Editing a nanobody against a bacterial tetratricopeptide repeat protein

The starting design was a 114-residue nanobody, modelled against a largely helical surface of a bacterial tetratricopeptide repeat protein. All structures here were computed, and every effect is a prediction that no experiment has confirmed. Numbering runs sequentially along each chain, without an antibody scheme.

Target sequence: MEMNEQLHQKIVKLCEEGDQFAELQQMSEAIAFYQRALELVPEPKEKWSAATWIYGTLGDTYFLIKNYEDAIRSLEYALKCPDGNENPFLLLRLGESFYELGEFEKAKAYLYKAYQIEDYKIFFQEDDKYFKLIIELI

Starting nanobody: QVQLQESGGGLVQAGGSLRLSCAASGSISSFNSVGWYRQAPGKQREFVAISRFGSPFYAGSVKGRFTISRDNAKNTVYLQMNSLEPEDTAVYYCNVRGLSARYWGQGTQVTVSA

Predicted starting complex, target first:
């Protein structure tokens, strides 16, 4: 399914602006730009690769500001979008978000799936506690 | 600290092809986004292609002609450029990005002659 070219460019530009704010640690502004980009994605949003991209990015950003509930919501939507299913980075962040909320059985499930796909390397820059949660399953 | 080095640029005639490579000094498996940007003389840097969460997006001017890919085992990002046009002349920069880190390459010149 192909998105209108001009609409696609608007979405990408908004996401790039969001990324610039995130790099400056201005996360509220970054989220606002990603949400504006998401509003431009045609319904049903889950049919578009742009939705995977934006929901995944929102999930990452919510995680960084410790809004784990909104991170989970965003990441679960991203998993339903094109190329989101079994995406190891989405699974990693989802598992980490569940961990932070104390949902350890869900955290184990998602973190272990990420490990099965990318092994230890995906945890290289993460807090050791996440990998330690799944070490018994290895 | 990841360092990126582009290669594969050069001079090519319109209608030709080039494959750019971007070699990383370390693992890129934990970066959810890889991309290529370009800057022509006197212009601002512009988006060319970004793959985020495995989903590639392209600037309208290159869609159908350029393909971004990555090989995590080789820590390398690629840009296959086909049907090149003089308007594609620019310095091309690769980029990798995760949650708290982004890295840029030094750039490689692509010149497309009429």
């Amino acid at each position: 399914m192909e998105m209108n070219e001009q609409l696609h460019q608007k979405i990408v530009k908004l996401c790039e602006e969001g990324d610039q704010f995130a790099e400056l640690q201005q996360m509220s502004e970054a989220i606002a730009f990603y949400q504006r980009a998401l509003e431009l994605v045609p319904e049903p949003k889950e049919k578009w690769s742009a939705a995977t991209w934006i929901y995944g990015t929102l999930g990452d950003t919510y995680f960084l500001i410790k809004n784990y509930e909104d991170a989970i919501r965003s990441l679960e939507y991203a998993l339903k979008c094109p190329d989101g299913n079994e995406n190891p980075f989405l699974l990693l962040r989802l598992g980490e978000s569940f961990y932070e909320l104390g949902e350890f059985e869900k955290a184990k499930a998602y973190l272990y799936k990420a490990y099965q796909i990318e092994d230890y390397k995906i945890f290289f820059q993460e807090d050791d506690k996440y990998f330690k949660l799944i070490i018994e399953l290895i | 600290q990841v360092q990126l080095q582009e290669s594969g640029g050069g001079l090519v005639q319109a209608g030709g092809s080039l494959r750019l490579s971007c070699a990383a000094s370390g693992s890129i498996s934990s970066f959810n986004s890889v991309g290529w940007y370009r800057q022509a003389p006197g212009k601002q840097r512009e988006f060319v292609a970004i793959s985020r969460f495995g989903s590639p997006f392209y600037a309208g001017s290159v869609k159908g002609r350029f393909t971004i890919s990555r090989d995590n085992a080789k820590n390398t990002v690629y840009l296959q450029m086909n049907s090149l046009e003089p308007e594609d002349t620019a310095v091309y920069y690769c980029n990798v990005r995760g949650l708290s880190a982004r890295y840029w390459g030094q750039g490689t010149q692509v010149t497309v002659s009429a």

The binder's CDR2 sat around the target's Trp53, with Ile50, Arg52, Phe53 and Phe57 all resting against it. In CDR3, Arg97 and Arg102 met the target's acidic Asp19 and Glu23, while Leu99 lay near its Asp60 and Arg93. CDR1 reached the target's Phe89 and Lys121, and the framework touched its Val12 and Glu16. Every edit below is to the binder.

The first design, Arg52Trp + Arg97Lys, ranked far lower than the start. Both arginines had formed salt bridges with the target's Asp19. Arg52 had also packed on the target's Trp53 and hydrogen-bonded to its Thr57, and Arg97 had paired with its Glu23. No reliable pose emerged, and the loss could not be divided between the edits.

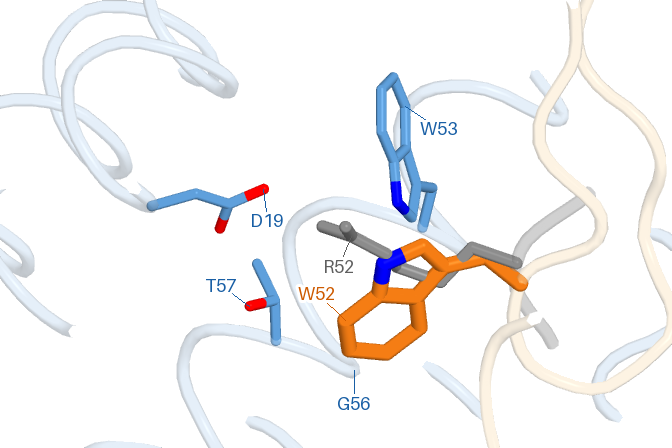
Arg52Trp near the target's Asp19, Trp53 and Thr57, with the old side chain gray, the new one orange and target residues blue. These views use one predicted model apiece and draw its polar contacts as dashes; the text follows the consensus of the predictions, so the two can differ.

For Arg52Tyr + Ser55Tyr, the predicted effect was strongly negative. Ser55, in CDR2, had only grazed the target's Ser49 and Asp83. Tyrosine added bulk there and removed the positive charge at 52, but the placement was too uncertain to show what either ring did.

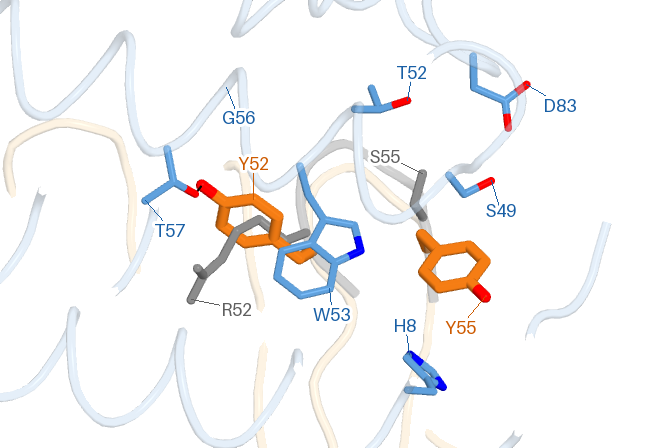
Arg52Tyr + Ser55Tyr with the target's Ser49, Trp53, Thr57 and Asp83.

Ser30Asp + Arg52Asn also ranked much lower, with no dependable pose. Ser30, in CDR1, had been in faint contact with the target's Phe89, Lys121, Ile122 and Gln125. Asparagine can hydrogen-bond, but it is short and neutral, so it probably could not replace arginine opposite the target's Asp19.

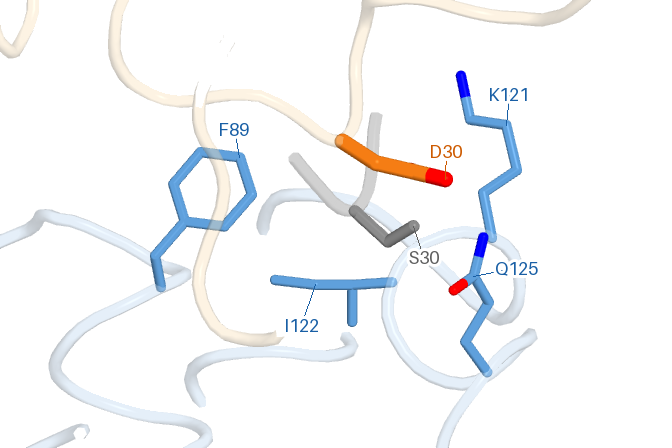
Ser30Asp beside the target's Phe89, Lys121, Ile122 and Gln125.

Ser29Thr + Arg52Pro had a negative predicted effect and left the pose unresolved. Ser29, in CDR1, had rested on the target's Lys121. Threonine is a modest change, whereas proline removes the charge and constrains the backbone, though neither was tested alone.

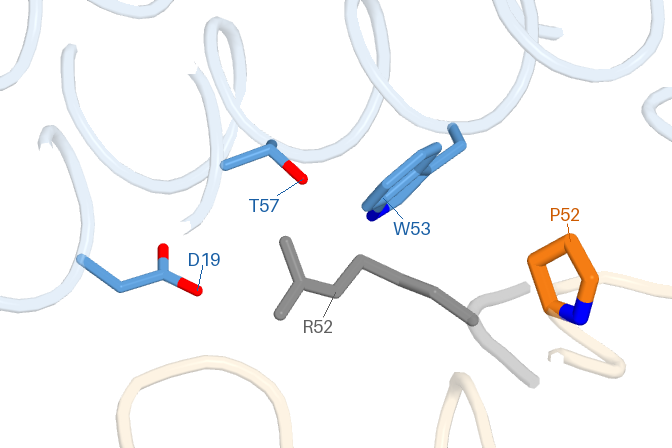
Arg52Pro with the target's Asp19, Trp53 and Thr57.

Arg52Phe, on its own, ranked far lower. The model could no longer place the binder with confidence, so changing this one residue was enough to unsettle the complex. A phenyl ring might pack against the target's Trp53, but it offers neither a charge for Asp19 nor a hydrogen bond for Thr57.

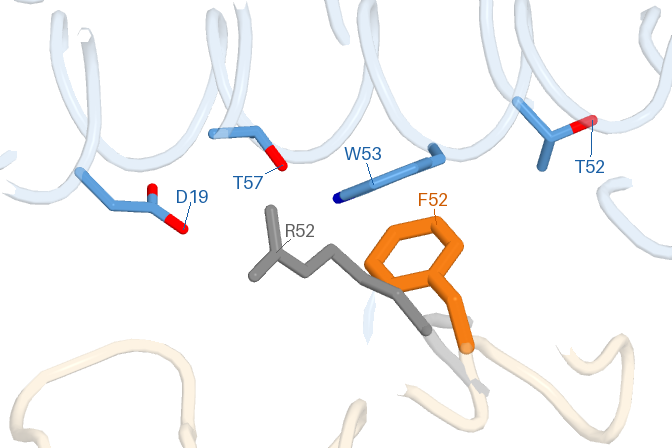
Arg52Phe among the target's Asp19, Thr52, Trp53 and Thr57.

With Arg52Glu, the design ranked lower. Glutamate still packed on the target's Trp53 and hydrogen-bonded to its Thr57, but the salt bridge to Asp19 was gone. The binder also lost Asn32's hydrogen bond to the target's Asp60 and Leu99's contact with its Leu64. A flexible polar chain apparently did part of arginine's job, which may explain why reversing the charge cost less than introducing phenylalanine.

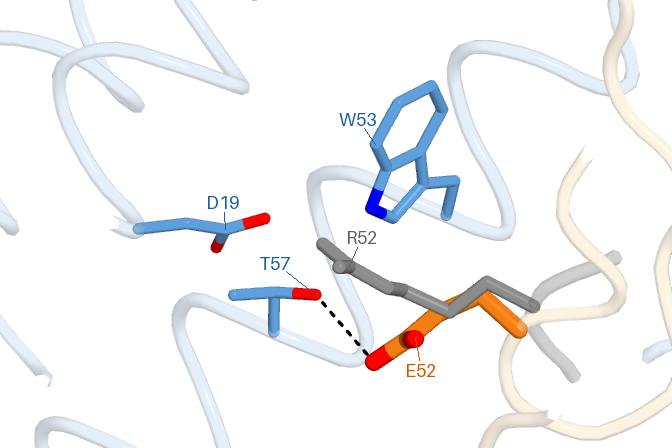
Arg52Glu alongside the target's Asp19, Trp53 and Thr57.

Asn32Trp + Phe57Trp had a positive predicted effect and became the running best. In CDR1, Trp32 traded asparagine's hydrogen bond to the target's Asp60 for packing, and stayed against its Phe89. In CDR2, Trp57 kept the target's His8, Ala50 and Trp53, left Ser49, and reached Ile11, Val12 and Cys15. Covering more of that nonpolar surface plausibly helped, although either edit could have driven the gain.

Elsewhere, the binder's Leu99 gained contact with the target's Leu92 and a backbone hydrogen bond to its Arg93, and Ser100 bonded to its Glu126. The binder gave up Tyr37's contacts with the target's Glu16 and Phe53's backbone bond to its Asn87.

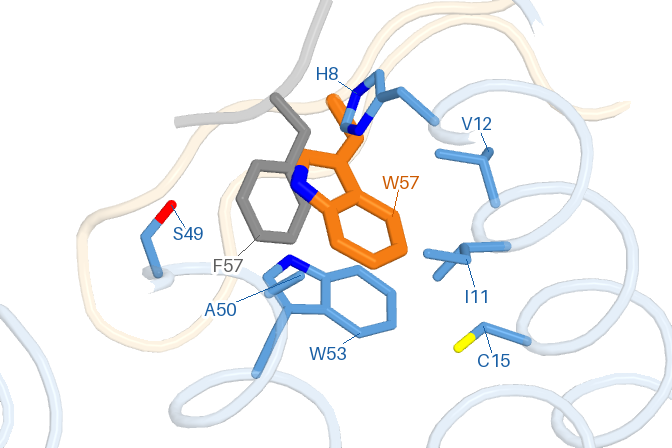
Phe57Trp with the target's His8, Ile11, Val12, Cys15, Ala50 and Trp53.

Ser29Thr + Leu99Ile ranked below that running best. Thr29 packed on the target's Lys121, which serine now only brushed. Ile99 still touched the target's Leu92, Arg93 and Glu126, but lost the backbone hydrogen bond to Arg93. Hydrogen bonds from the binder's Tyr103 to the target's Gln125 and from Trp104 to its Glu23 also disappeared, as did Phe53's packing on the target's Trp53. Isoleucine branches close to the backbone and may have shifted CDR3, though threonine's share is unknown.

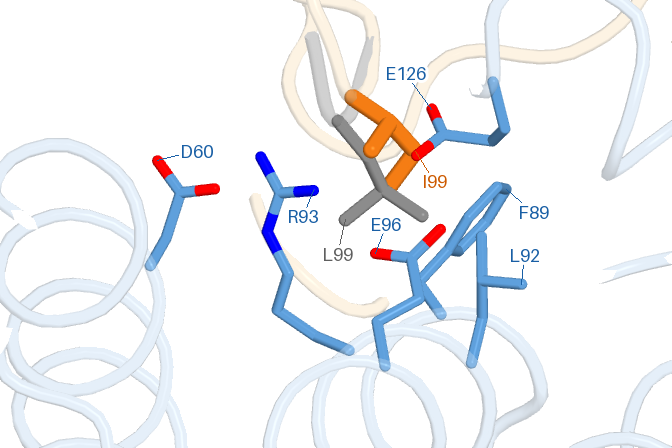
Leu99Ile near the target's Phe89, Leu92, Arg93 and Glu126.

The predicted effect of Ser100Ala was negative. This CDR3 serine had hydrogen-bonded to the target's Glu126 through both side chain and backbone, whereas alanine merely skimmed its Leu64. The binder's Tyr103 also lost its bond to the target's Gln125, while Ser29 settled onto its Lys121. The hydroxyl probably helped hold the loop against Glu126.

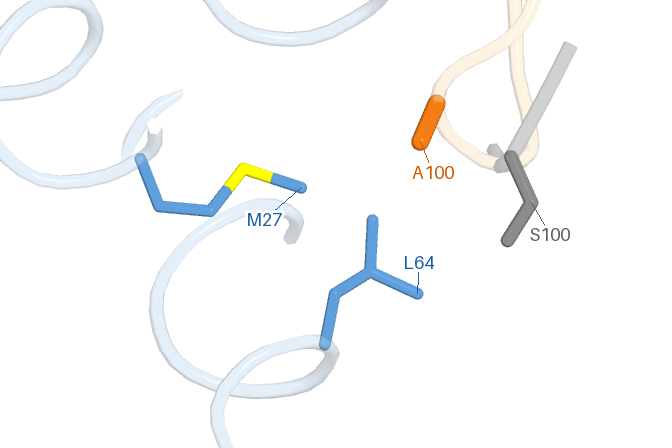
Ser100Ala with the target's Met27 and Leu64, the old binder laid onto the new pose.

Ser27Phe + Arg52Thr ranked far below the running best and gave no trustworthy pose. Ser27, in CDR1, had packed on the target's Phe124. The effect of a ring there could not be separated from that of threonine at 52, which is uncharged and much shorter than arginine.

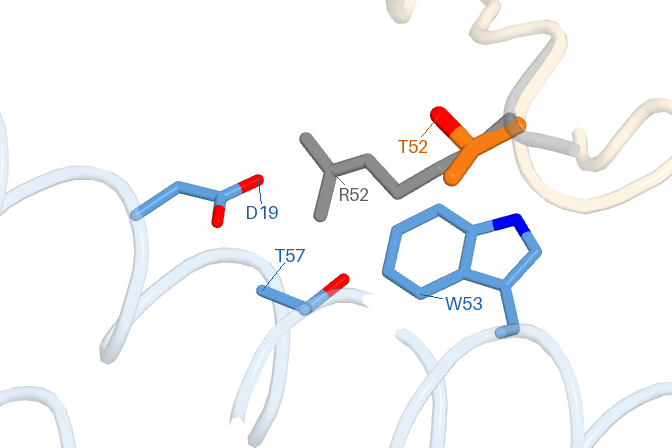
Arg52Thr with the target's Asp19, Trp53 and Thr57, the variant laid onto the earlier design's pose.

Arg52Trp, this time alone, had a large negative predicted effect. The binder's position again became uncertain. Even with Trp32 and Trp57 present, a large aromatic did not make up for arginine's salt bridge, packing and hydrogen bond.

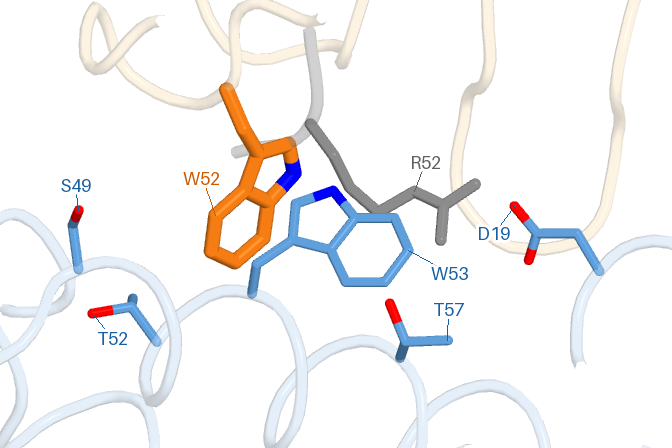
Arg52Trp among the target's Asp19, Ser49, Trp53 and Thr57.

Trp32Phe + Tyr58Phe ranked higher and was carried forward as the running best. Phe32 packed on the target's Asp60 and Phe89, just as tryptophan had. In CDR2, Tyr58 had by now no stable contact, and Phe58 only lightly touched the target's Gln9 and Val12. The binder's Arg97 gained a salt bridge to the target's Asp60 and kept the one to Asp19, though it no longer packed there. The binder's Phe53 lost the target's Trp53 and gained its Phe89. The smaller ring at 32 may have made room for these shifts, but neither edit was isolated.

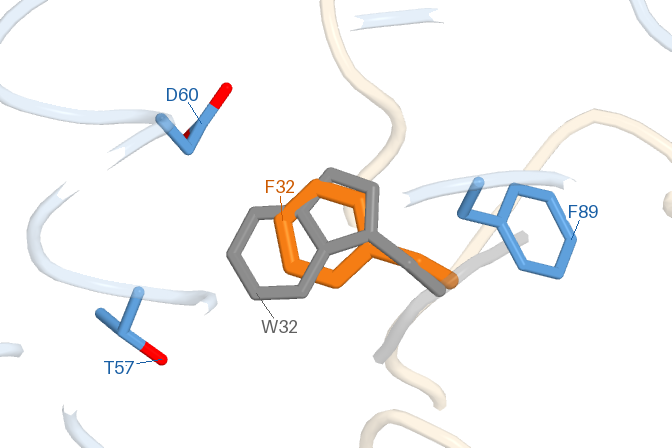
Trp32Phe beside the target's Thr57, Asp60 and Phe89.

Ser27Trp + Arg97Tyr ranked lower. Trp27 kept serine's contact with the target's Phe124 and added its Lys121, while the binder's Ser30 lost its Ile122. Tyr97 scarcely reached the target's Ala22 and Asp60, where arginine had bridged Asp19 and Asp60. Losing the positive charge between those acids is the likelier cause, although Trp27 may have contributed.

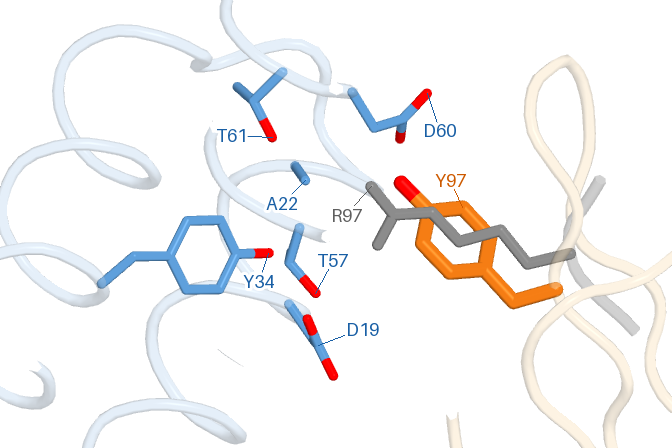
Arg97Tyr with the target's Asp19, Ala22, Tyr34 and Asp60.

For Arg52Trp + Trp57Phe, the predicted effect was strongly negative, and no convincing pose remained. Trp57 had covered the target's His8, Val12, Cys15, Ala50 and Trp53. Since Arg52Trp alone had already been very costly, this said little about returning to phenylalanine at 57.

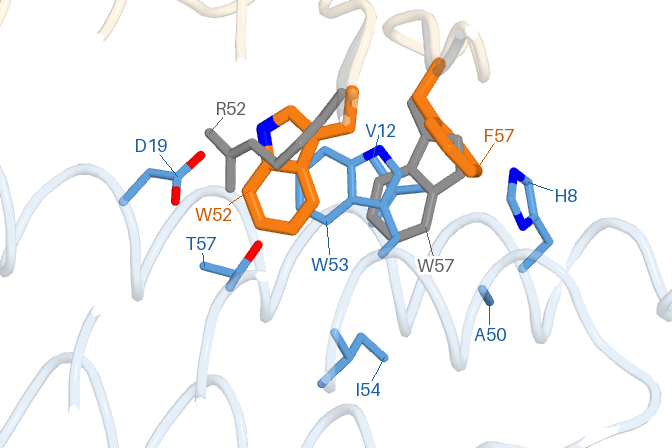
Arg52Trp + Trp57Phe with the target's His8, Val12, Asp19 and Trp53, the variant laid onto the earlier design's pose.

Phe32Asn + Leu99Glu ranked much lower, with the binder's placement in doubt. Phe32 had packed on the target's Asp60 and Phe89, and Leu99 on its Leu92, Arg93 and Glu126. Both edits removed nonpolar surface. Asparagine had been tolerated in the start, so glutamate near the target's acidic Glu126 is a suspect, but an unconfirmed one.

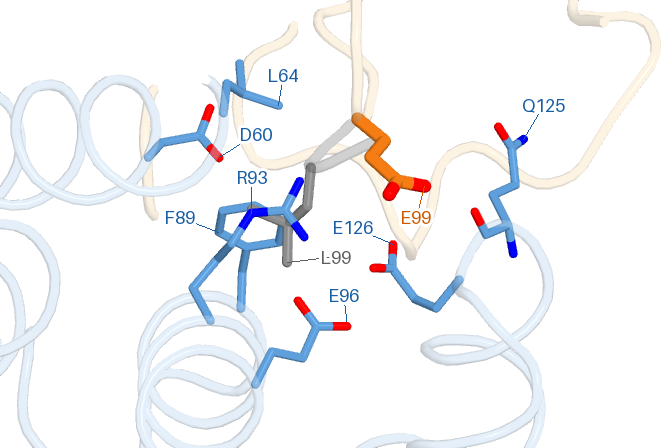
Leu99Glu among the target's Asp60, Phe89, Arg93, Glu96 and Glu126.

Trp57Lys + Ser100Trp had a large negative predicted effect and yielded no reliable pose. Lysine replaced the ring on the target's largely nonpolar patch around Val12 and Trp53 with a charged chain. Tryptophan removed the hydroxyl that had bonded to the target's Glu126. Either could have been responsible.

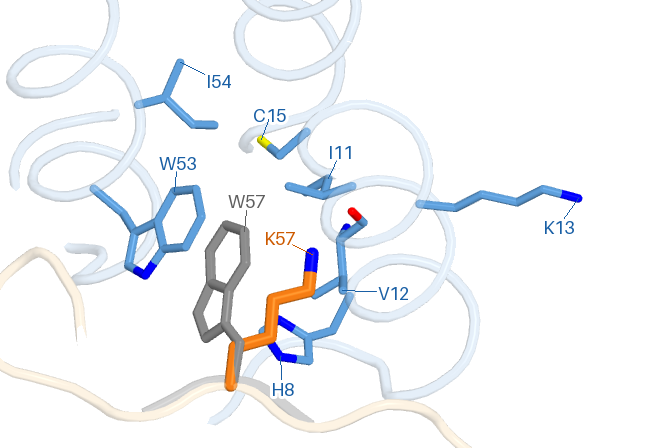
Trp57Lys with the target's His8, Val12, Cys15 and Trp53, the variant laid onto the earlier design's pose.

Leu99Phe ranked higher and became the running best. Phenylalanine kept leucine's packing on the target's Leu92, Arg93 and Glu126, along with the backbone hydrogen bond to Arg93, and extended to its Asp60 and Phe89. Next door, the binder's Ser100 now packed on the target's Gln125 and hydrogen-bonded to its backbone. The broader ring seems to have filled the site more fully while preserving the loop's polar contacts.

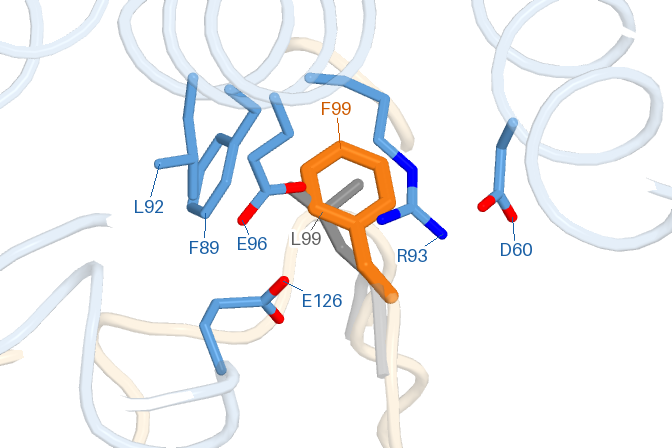
Leu99Phe with the target's Asp60, Phe89, Leu92, Arg93 and Glu126.

That design was the best overall. It carried Asn32Phe + Phe57Trp + Tyr58Phe + Leu99Phe, ranked far higher than the start, and had a confidently predicted interface.

Final nanobody: QVQLQESGGGLVQAGGSLRLSCAASGSISSFFSVGWYRQAPGKQREFVAISRFGSPWFAGSVKGRFTISRDNAKNTVYLQMNSLEPEDTAVYYCNVRGFSARYWGQGTQVTVSA

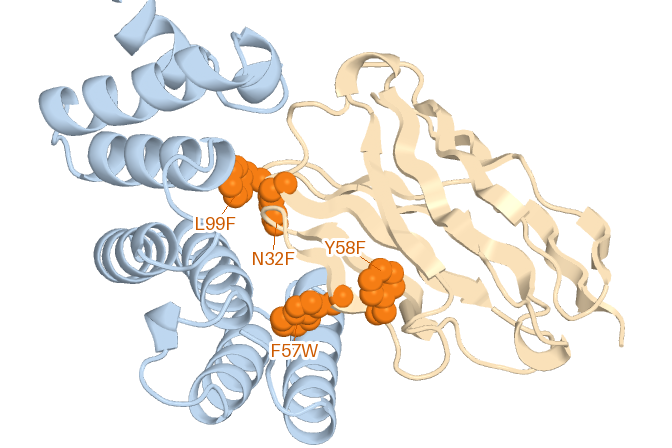
The whole final complex, with the target pale blue, the binder pale orange and side chains that differ from the start as orange spheres.

Against this target, the predictions favor positive charges facing its acids, flanked by aromatic packing. The clearest preference is for arginine at binder position 52, meeting the target's Asp19, Trp53 and Thr57, since every design that replaced it ranked lower. Arg97 suits the target's Asp19 and Asp60, and Arg102 pairs with its Glu23, though the first was only changed in combination and the second never.

The predictions also favor phenylalanine at 99, between the target's Phe89, Leu92 and Arg93, and serine at 100 for bonding to its Glu126. With support only from paired edits, they favor Phe32 against the target's Phe89 and Trp57 across its Val12, Cys15 and Trp53. They argue against trading the arginines at 52 or 97 for rings or removing the hydroxyl at 100, and, more tentatively, against putting charged side chains at 57 or 99.